# Side-chain replacements in a nanobody against a cyanobacterial aspartate kinase

A tryptophan, flanked in its loop by isoleucine and proline, is the most distinctive residue of this site, which also includes helices with both hydrophobic and acidic side chains. The target is an aspartate kinase from unclassified Cyanobacteriota, possibly a single domain of it, and the binder is a 118-residue nanobody.

Target sequence: MSLIIQKYDQAYLESVEKIRTVASHICQTVKAGNSVVVVAPVMAEMTARWIGFADEISTNSYLRERNMIIAAGEQVAIALLSMALQELGQPAISLTNYQIGIITEAEYMDPLSLNIQTERIERYLNEEKVVVLTDFHNLTTTENIEIWPLEQGVIDASTDAFIIALSAKLQANHCEIYTDKCGLFTAYPQILPNIRL

Starting nanobody: QVQLQESGGGLVQAGGSLRLSCAASGSTLKYYTMGWYRQAPGKEREFVAAITYNGKTNYADSVKGRFTISRDNAKNTVYLQMNSLKPEDTAVYYCAVRSILYPYRLYWGQGTQVTVSS

The two are predicted to dock like this:
């Protein structure tokens, strides 16, 4: 039985209707004889509304606290997708990064040094559950930042590095990336065997 | 990837006006903060103005009251109306955007020259 990691871009989970569409696609992948781990994006519209509250409180960055809000939006997304899968009859479970022991106290993470404890993920896969994970890990604590750029917050490659590390640790057969732009990981394609665009 | 194209720069006499435009392609900018920076020769790039995804604006002190930033999400475009221009406003003006949901990278345009003569 082949293990597939599926990563979905923000556009795929913007509404309940889109969440149901993604859940149906995952069910088709499982029906084809695969185990599936899903890496889901943030709930964009709802999370943007919450960031709007942060903007009303302060024009300063408070990036650590804003990242807490973004992380909450990711947690909502994986919970809703798990519910949609279960409503279609597919056993599923959502896990946050804390629940798989990944990032606890680091201000910066070298993505290649991520310690992913895959035992819990593998147990649920052996129970024939789809495992639904978040992909957001920005722990930058920069403060007193204006709206424009954070110098030390350039970790955009770290979300791709999480997928790379996860794929390696789980020995995934394929990594499928669903984006409205058909991929963007030029820095890492040669590192991940079986990445499909 | 977001691609940004500025337009509207040029030569203008002091006291005059220019309107800069920055059109984005490759992705919708609905959840982006958008803005303008400028860089005069031999100086560091400096903040000019920004507008958040929900319309809140912020301006550098040197341009308050003279410059107005606005956005048109349907056209995926941000504008900078520059009035009462001064020679010290002479610079290359850069459009820049940052996602509020994935705020780890700032995307830049190629820049447009604004020259204010006395």
């Amino acid at each position: 039985m082949s293990l597939i990691i599926q990563k979905y871009d923000q556009a795929y989970l913007e509404s309940v209707e889109k969440i149901r569409t993604v859940a149906s696609h995952i069910c088709q992948t499982v029906k084809a004889g695969n185990s599936v781990v899903v890496v889901a994006p943030v709930m964009a519209e709802m999370t943007a509304r919450w960031i709007g509250f942060a903007d009303e409180i302060s024009t300063n960055s408070y990036l650590r606290e804003r990242n807490m809000i973004i992380a909450a939006g990711e947690q909502v997304a994986i919970a809703l997708l798990s519910m949609a899968l279960q409503e279609l009859g597919q056993p599923a479970i959502s896990l946050t990064n804390y629940q798989i022991g990944i990032i606890t106290e680091a201000e910066y993470m070298d993505p290649l040094s991520l310690n992913i404890q895959t035992e819990r993920i593998e147990r649920y896969l052996n129970e024939e559950k789809v495992v639904v994970l978040t992909d957001f890990h920005n722990l930058t604590t920069t403060e007193n930042i204006e709206i424009w750029p954070l110098e030390q917050g350039v970790i955009d490659a770290s979300t791709d590095a999480f997928i790379i590390a996860l794929s390696a640790k789980l020995q995934a057969n394929h990594c499928e990336i669903y984006t409205d732009k058909c991929g963007l990981f030029t820095a890492y394609p040669q590192i991940l065997p079986n990445i499909r665009l | 990837q977001v691609q940004l194209q500025e337009s509207g720069g040029g030569l203008v006499q002091a006291g005059g006006s220019l309107r800069l435009s920055c059109a984005a392609s490759g992705s919708t900018l609905k959840y982006y903060t958008m803005g303008w920076y400028r860089q005069a020769p031999g100086k560091e790039r400096e903040f000019v103005a920004a507008i958040t995804y929900n319309g809140k604006t912020n301006y550098a002190d040197s341009v308050k009251g003279r410059f107005t930033i606005s956005r048109d999400n349907a056209k995926n475009t941000v504008y900078l109306q520059m009035n009462s221009l001064k020679p010290e406003d002479t610079a290359v003006y850069y459009c820049a955007v940052r996602s509020i949901l994935y705020p780890y990278r700032l995307y830049w345009g190629q820049g447009t020259q604004v020259t204010v003569s006395s």

All structures and binding outcomes here come from a structure prediction model, not from measurement. Numbering runs sequentially along each chain rather than by an antibody scheme. Replacements are always in the binder, and target residues are identified as such. Each candidate is built on the running best and compared with it.

## L101→F and L106→V

Both leucines lie in CDR3 of the starting design, which the model cannot place reliably, so their contacts are unknown. The pair is expected to enhance affinity and becomes the running best. F101 rests against target Q10, V42, A44, T47, A48 and I51, while V106 meets target V154 and forms backbone hydrogen bonds with target I155 and A157. The ring plausibly suits this patch of mostly small side chains, though either replacement may contribute.

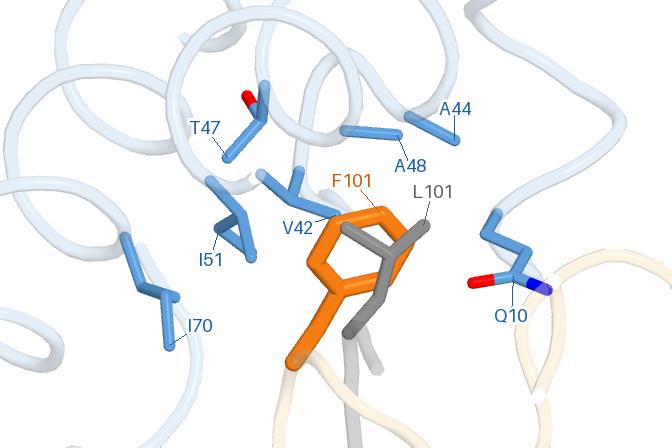
L101→F beside target Q10, V42, A44, T47, A48 and I51, with the old side chain gray, the new one orange and the target blue. Dashes in these pictures mark polar contacts in a single prediction; the text counts only contacts that most of the models share.

## Y31→E and Y104→L

In CDR1, Y31 covers target A44 and A48. In CDR3, Y104 touches target L63 and hydrogen-bonds to the backbone of target N138, T140 and I155. The candidate is predicted to be very harmful, and no reliable placement remains. Glutamate may be repelled by nearby target E45, and leucine lacks tyrosine's hydroxyl.

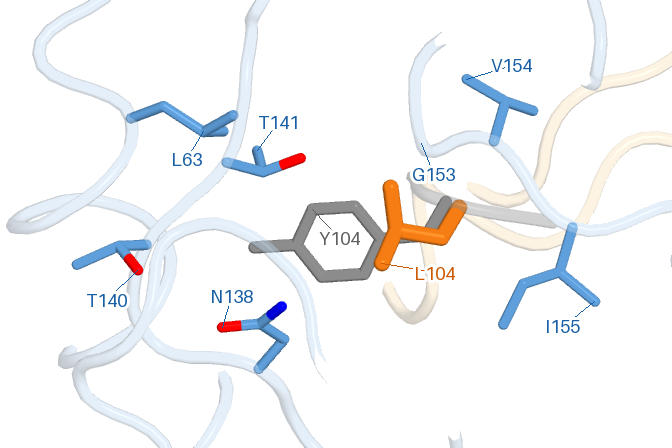
Y104→L, overlaid on the earlier pose, near target L63, N138, T140 and I155.

## Y53→Q and Y102→R

Y53 in CDR2 only grazes target A48, I51, G52 and D55. Y102 in CDR3 hydrogen-bonds to target E74 and lies against target D135. These replacements are predicted to be helpful and are carried forward.

The binder moves somewhat, and Q53 hydrogen-bonds to the target A48 backbone. R102 forms salt bridges with target E74 and D135 and a hydrogen bond with target T159, while binder R105 gives up its own bridge to D135. The acidic partners may outweigh repulsion from nearby target K7.

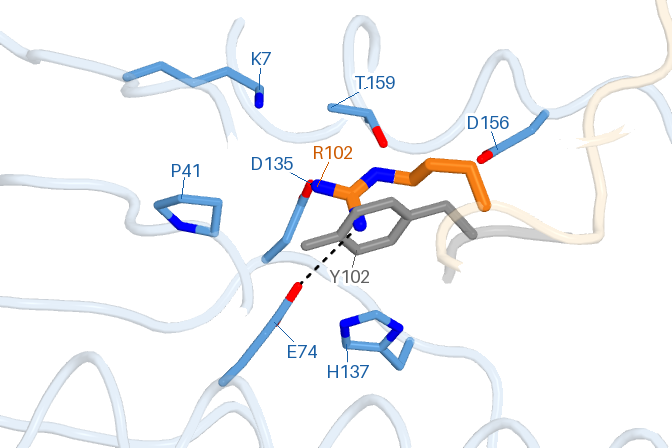
Y102→R among target K7, E74, D135 and T159.

## R98→G, F101→L and R105→Y

In CDR3, R98 contacts target W148 and the target I147 backbone, F101 covers the patch around target A44, and R105 touches target D156. By the model, this candidate is far less likely to bind, and its position is unresolved. Several contacting side chains change together, so none can be blamed alone.

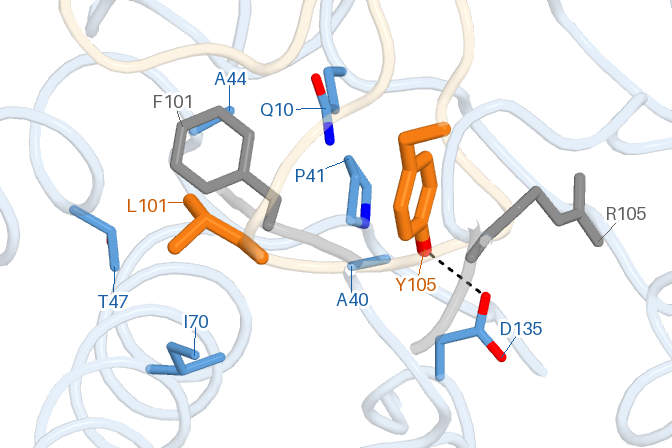
F101→L and R105→Y with target Q10, A44, T47, I70 and D135.

## Y31→M and Y104→M

Y31 lies across target A44, E45 and A48. Y104 now contacts target L63, V154 and D156 and hydrogen-bonds to target N67. The methionines are expected to reduce affinity. In an altered pose, M31 loses target A44, and M104 reaches only target L63 and W148. Flexible chains seem to substitute poorly for the rings, even though binder K30 gains a salt bridge to target E45.

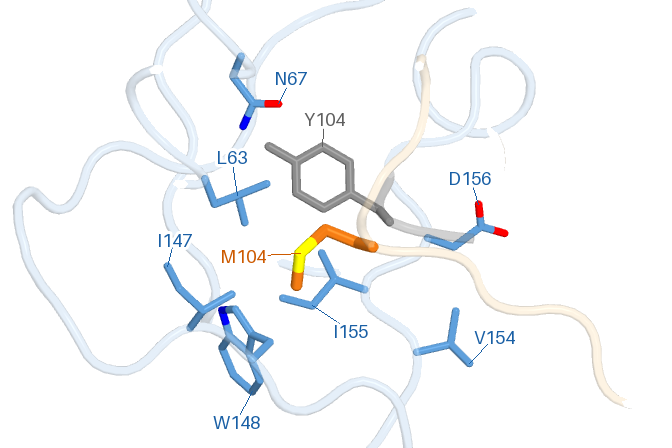
Y104→M near target L63, N67, W148, V154 and D156.

## Y31→R and Y104→D

The same tyrosines, Y31 over target A44 and Y104 between target L63 and V154, give way to charged residues. This is expected to hurt. The binder shifts and R31 pairs with target E45, but D104 hardly reaches target L63. The salt bridge apparently cannot offset the lost ring contacts, and aspartate may sit poorly near target D156.

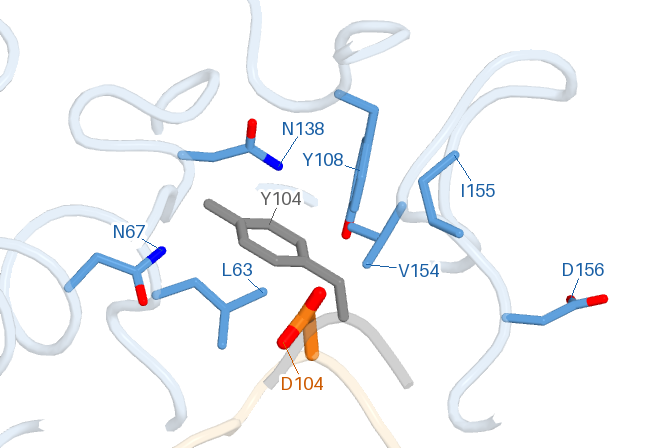
Y104→D near target L63, N67, V154 and D156.

## V97→G and F101→W

V97 in CDR3 has no stable target contact, whereas F101 spans the patch from target V42 to I51. Affinity is expected to fall sharply, and the model finds no dependable arrangement. Tryptophan may be too bulky, or glycine may loosen the base of the loop.

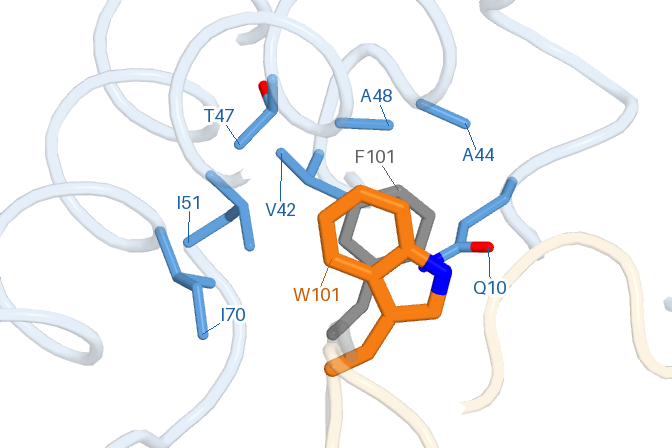
F101→W against target V42, A44, T47, A48 and I51.

## M34→T, T52→V and F101→A

M34 in CDR1 brushes target W148, T52 in CDR2 touches target D55, and F101 occupies its patch around target A44. The combination is predicted to be very harmful and leaves the complex undefined. Alanine would leave that patch largely bare, although the other replacements may share responsibility.

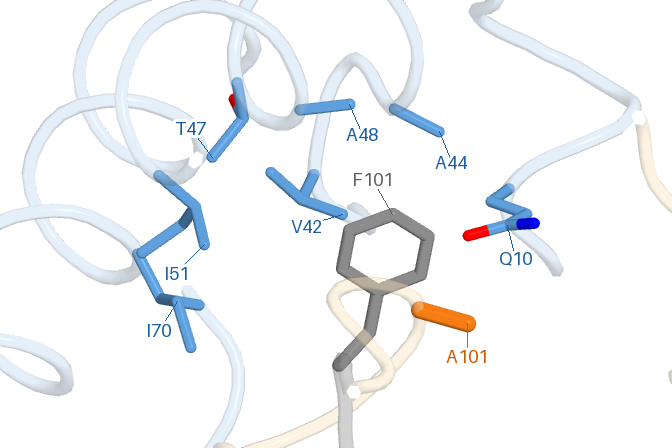
F101→A against target V42, A44, T47, A48 and I51.

## I100→Y and Y104→A

I100 in CDR3 sits against target A48 and I51, and Y104 holds its hydrogen bond to target N67. The model makes this candidate less likely to bind. Y100 keeps only target I51, A104 has no lasting partner, and the repositioned binder loses backbone hydrogen bonds to target A48 and D55. New CDR1 contacts apparently do not compensate.

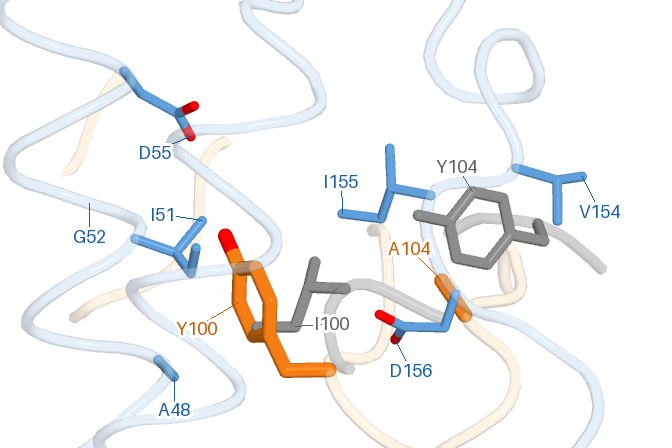
I100→Y and Y104→A with target A48, I51, V154 and D156.

## K56→R and R102→G

K56 in CDR2 touches target T59 and hydrogen-bonds to the target D55 backbone, while R102 bridges target E74 and D135. The pair is expected to reduce affinity greatly. The binder docks differently, with R56 bonding to the backbone of target D55 and E56 and G102 making no stable contact. Loss of the salt bridges is a plausible cause.

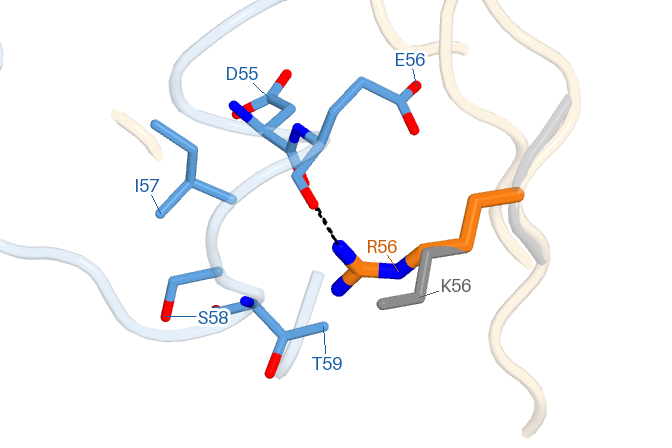
K56→R, with the old binder overlaid on the new pose, near target D55, E56 and T59.

## A50→Y, Q53→H and R105→E

A50 in CDR2 touches target W148, Q53 bonds to the target A48 backbone, and R105 lies against target D156. The set is expected to help and becomes the running best.

Y50 still meets target W148, and H53 keeps the hydrogen bond while adding contact with target A48 and I51. E105 touches target A157 and forms a salt bridge with target K181, and binder G26 and S27 gain contacts with target C182 and K181. Both fuller packing and the new charge pair could contribute.

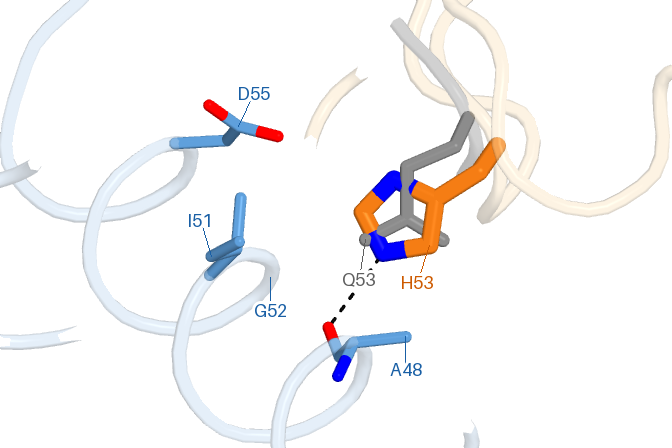
Q53→H beside target A48, I51, G52 and D55.

## Y31→R, Y50→F and P103→V

Y31 covers target A44, E45 and A48, Y50 meets target W148, and P103 in CDR3 rests on target L63 and I70. These replacements are expected to hurt badly. R31 retains only target A44, F50 turns to target T59 and I145, and V103 loses target I70. Reduced packing and the loss of proline's rigidity may both matter.

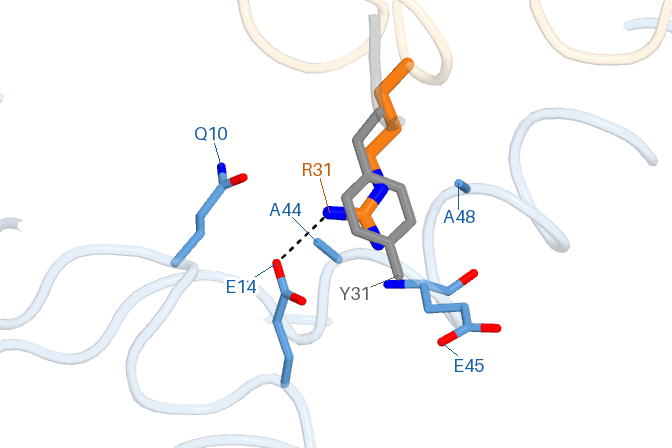
Y31→R near target A44, E45 and A48.

## R98→S and F101→L

R98 contacts target W148 and L150 and hydrogen-bonds to the backbone of target E146 and I147. F101 covers its patch, including target Q10. Binding is far less likely by the model, which cannot settle on a placement. Serine is probably too short to reach the target loop, and leucine lacks the ring's broad face.

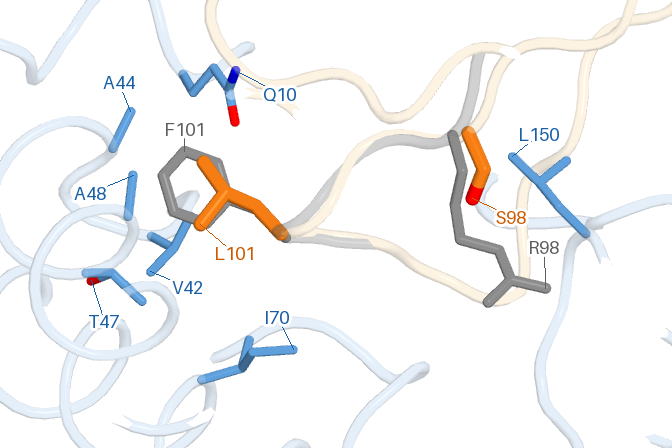
R98→S and F101→L with target Q10, V42, A44, T47 and L150.

## Y31→W and S99→N

Y31 lies over target A44, E45 and A48, while S99 in CDR3 has no stable partner. The pair is predicted to be helpful and is kept. W31 touches the same target residues, N99 remains unengaged, and binder G26 and K56 lose hydrogen bonds. The contacts do not explain the gain, though a larger ring may cover the helix better.

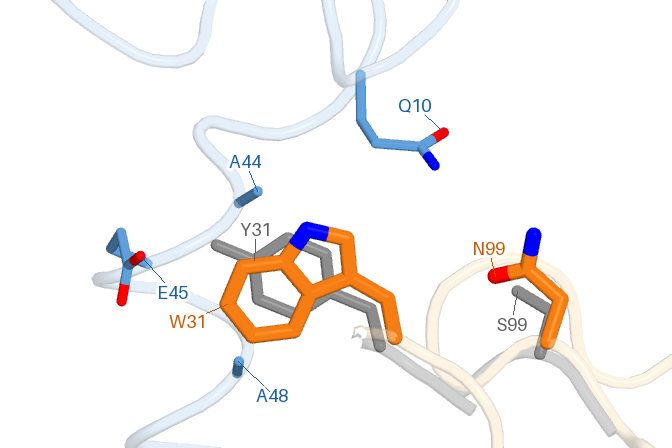
Y31→W and S99→N with target Q10, A44, E45 and A48.

## Y50→A, R98→Q and F101→L

Y50 now only skims target T59, R98 lies against target W148 and P149, and F101 fills its usual patch. A large drop in affinity is predicted. In a displaced pose, A50 has no steady partner, Q98 keeps only target W148, and L101 loses target Q10, A48 and I51. The smaller side chains probably cover too little surface.

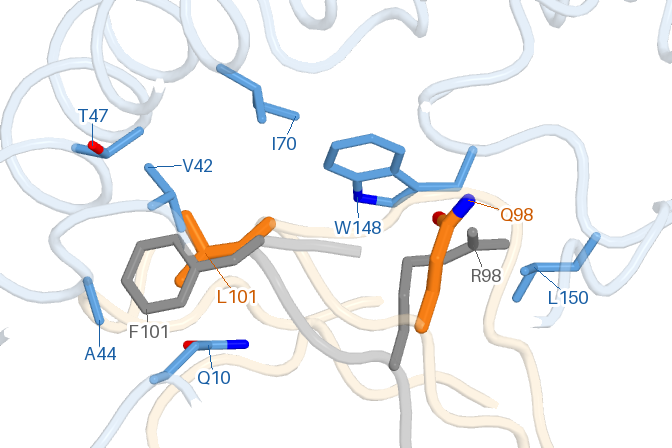
R98→Q and F101→L with target Q10, V42, A44, T47 and W148.

## T52→V and N58→T

These CDR2 residues make marginal contact, T52 with target D55 and N58 with target T59. Replacing them is predicted to be very harmful. V52 and T58 graze the same partners, while binder Y37 loses target L150 and binder K56 loses target D55. Such small differences do not account for the size of the decline.

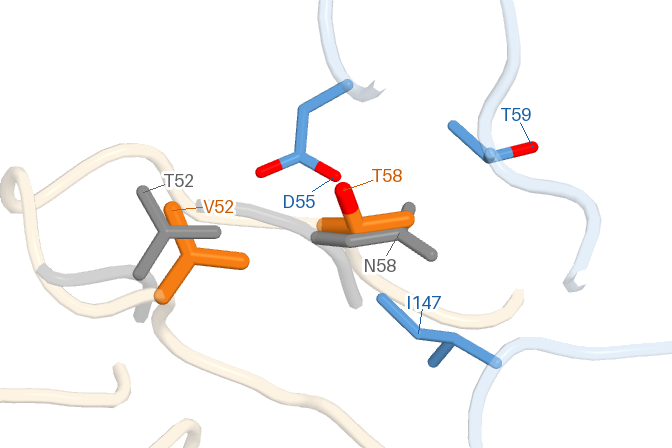
T52→V and N58→T near target D55, T59 and I147.

## H53→R and P103→W

H53 contacts target A48 and I51 and bonds to the A48 backbone, while P103 rests on target L63 and I70. The candidate is expected to reduce affinity severely. R53 gains a salt bridge with target E45 but loses the hydrogen bond and target I51, and W103 loses target I70. Compact rings may fit these positions better.

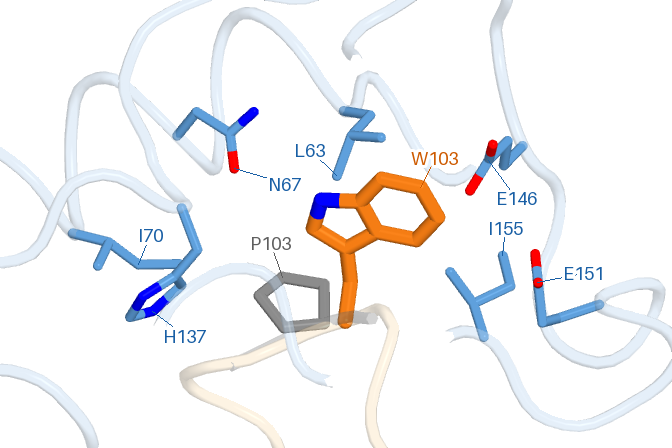
P103→W near target L63, N67 and I70.

## G35→S and F101→S

G35 in CDR1 has no stable target contact, and F101 spans the patch from target Q10 to I51. This pair is expected to hurt greatly, with no trustworthy pose remaining. A small polar side chain probably cannot cover the patch, though G35→S may also disturb the nanobody itself.

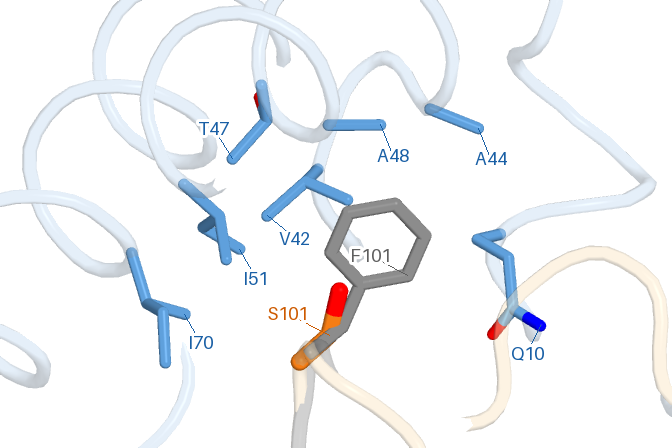
F101→S, overlaid on the earlier pose, against target Q10, V42, A44, T47, A48 and I51.

## The resulting design

The overall best carries Y31→W, A50→Y, Y53→H, S99→N, L101→F, Y102→R, R105→E and L106→V. It has a confidently modelled interface and is predicted to be far more likely to bind than the start.

Final nanobody: QVQLQESGGGLVQAGGSLRLSCAASGSTLKWYTMGWYRQAPGKEREFVAYITHNGKTNYADSVKGRFTISRDNAKNTVYLQMNSLKPEDTAVYYCAVRNIFRPYEVYWGQGTQVTVSS

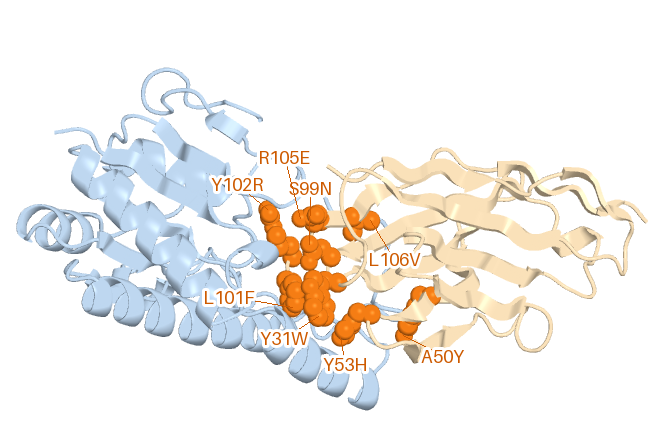
The final complex, with the target pale blue, the binder pale orange and side chains that differ from the start as orange spheres.

## What the predictions favor

The predictions favor broad packing on the target helix from A44 to I51. Binder F101 is central, supported by a large aromatic at 31, isoleucine at 100 and a histidine at 53 that also bonds to the target backbone. Every candidate that replaces F101 fares much worse, although each carries other replacements too.

Around this core, binder R98, Y37 and F47 meet the target loop from I147 to L150, P103 fits target L63 and I70, and V106 meets target V154. Charge pairs join binder K30 to target E45 and binder E105 to target K181. Arginine is favored at binder 102, though its earlier salt bridges are not evident in the final model, where it remains near target K7.

Candidates that shorten binder R98, remove Y104, replace P103, put a charge at 31 or alter T52 are all predicted to bind less well. Since the replacements come in groups, these are cautions rather than isolated effects. On this target, the predictions favor keeping well-fitted rings over trading them for a salt bridge to target E45.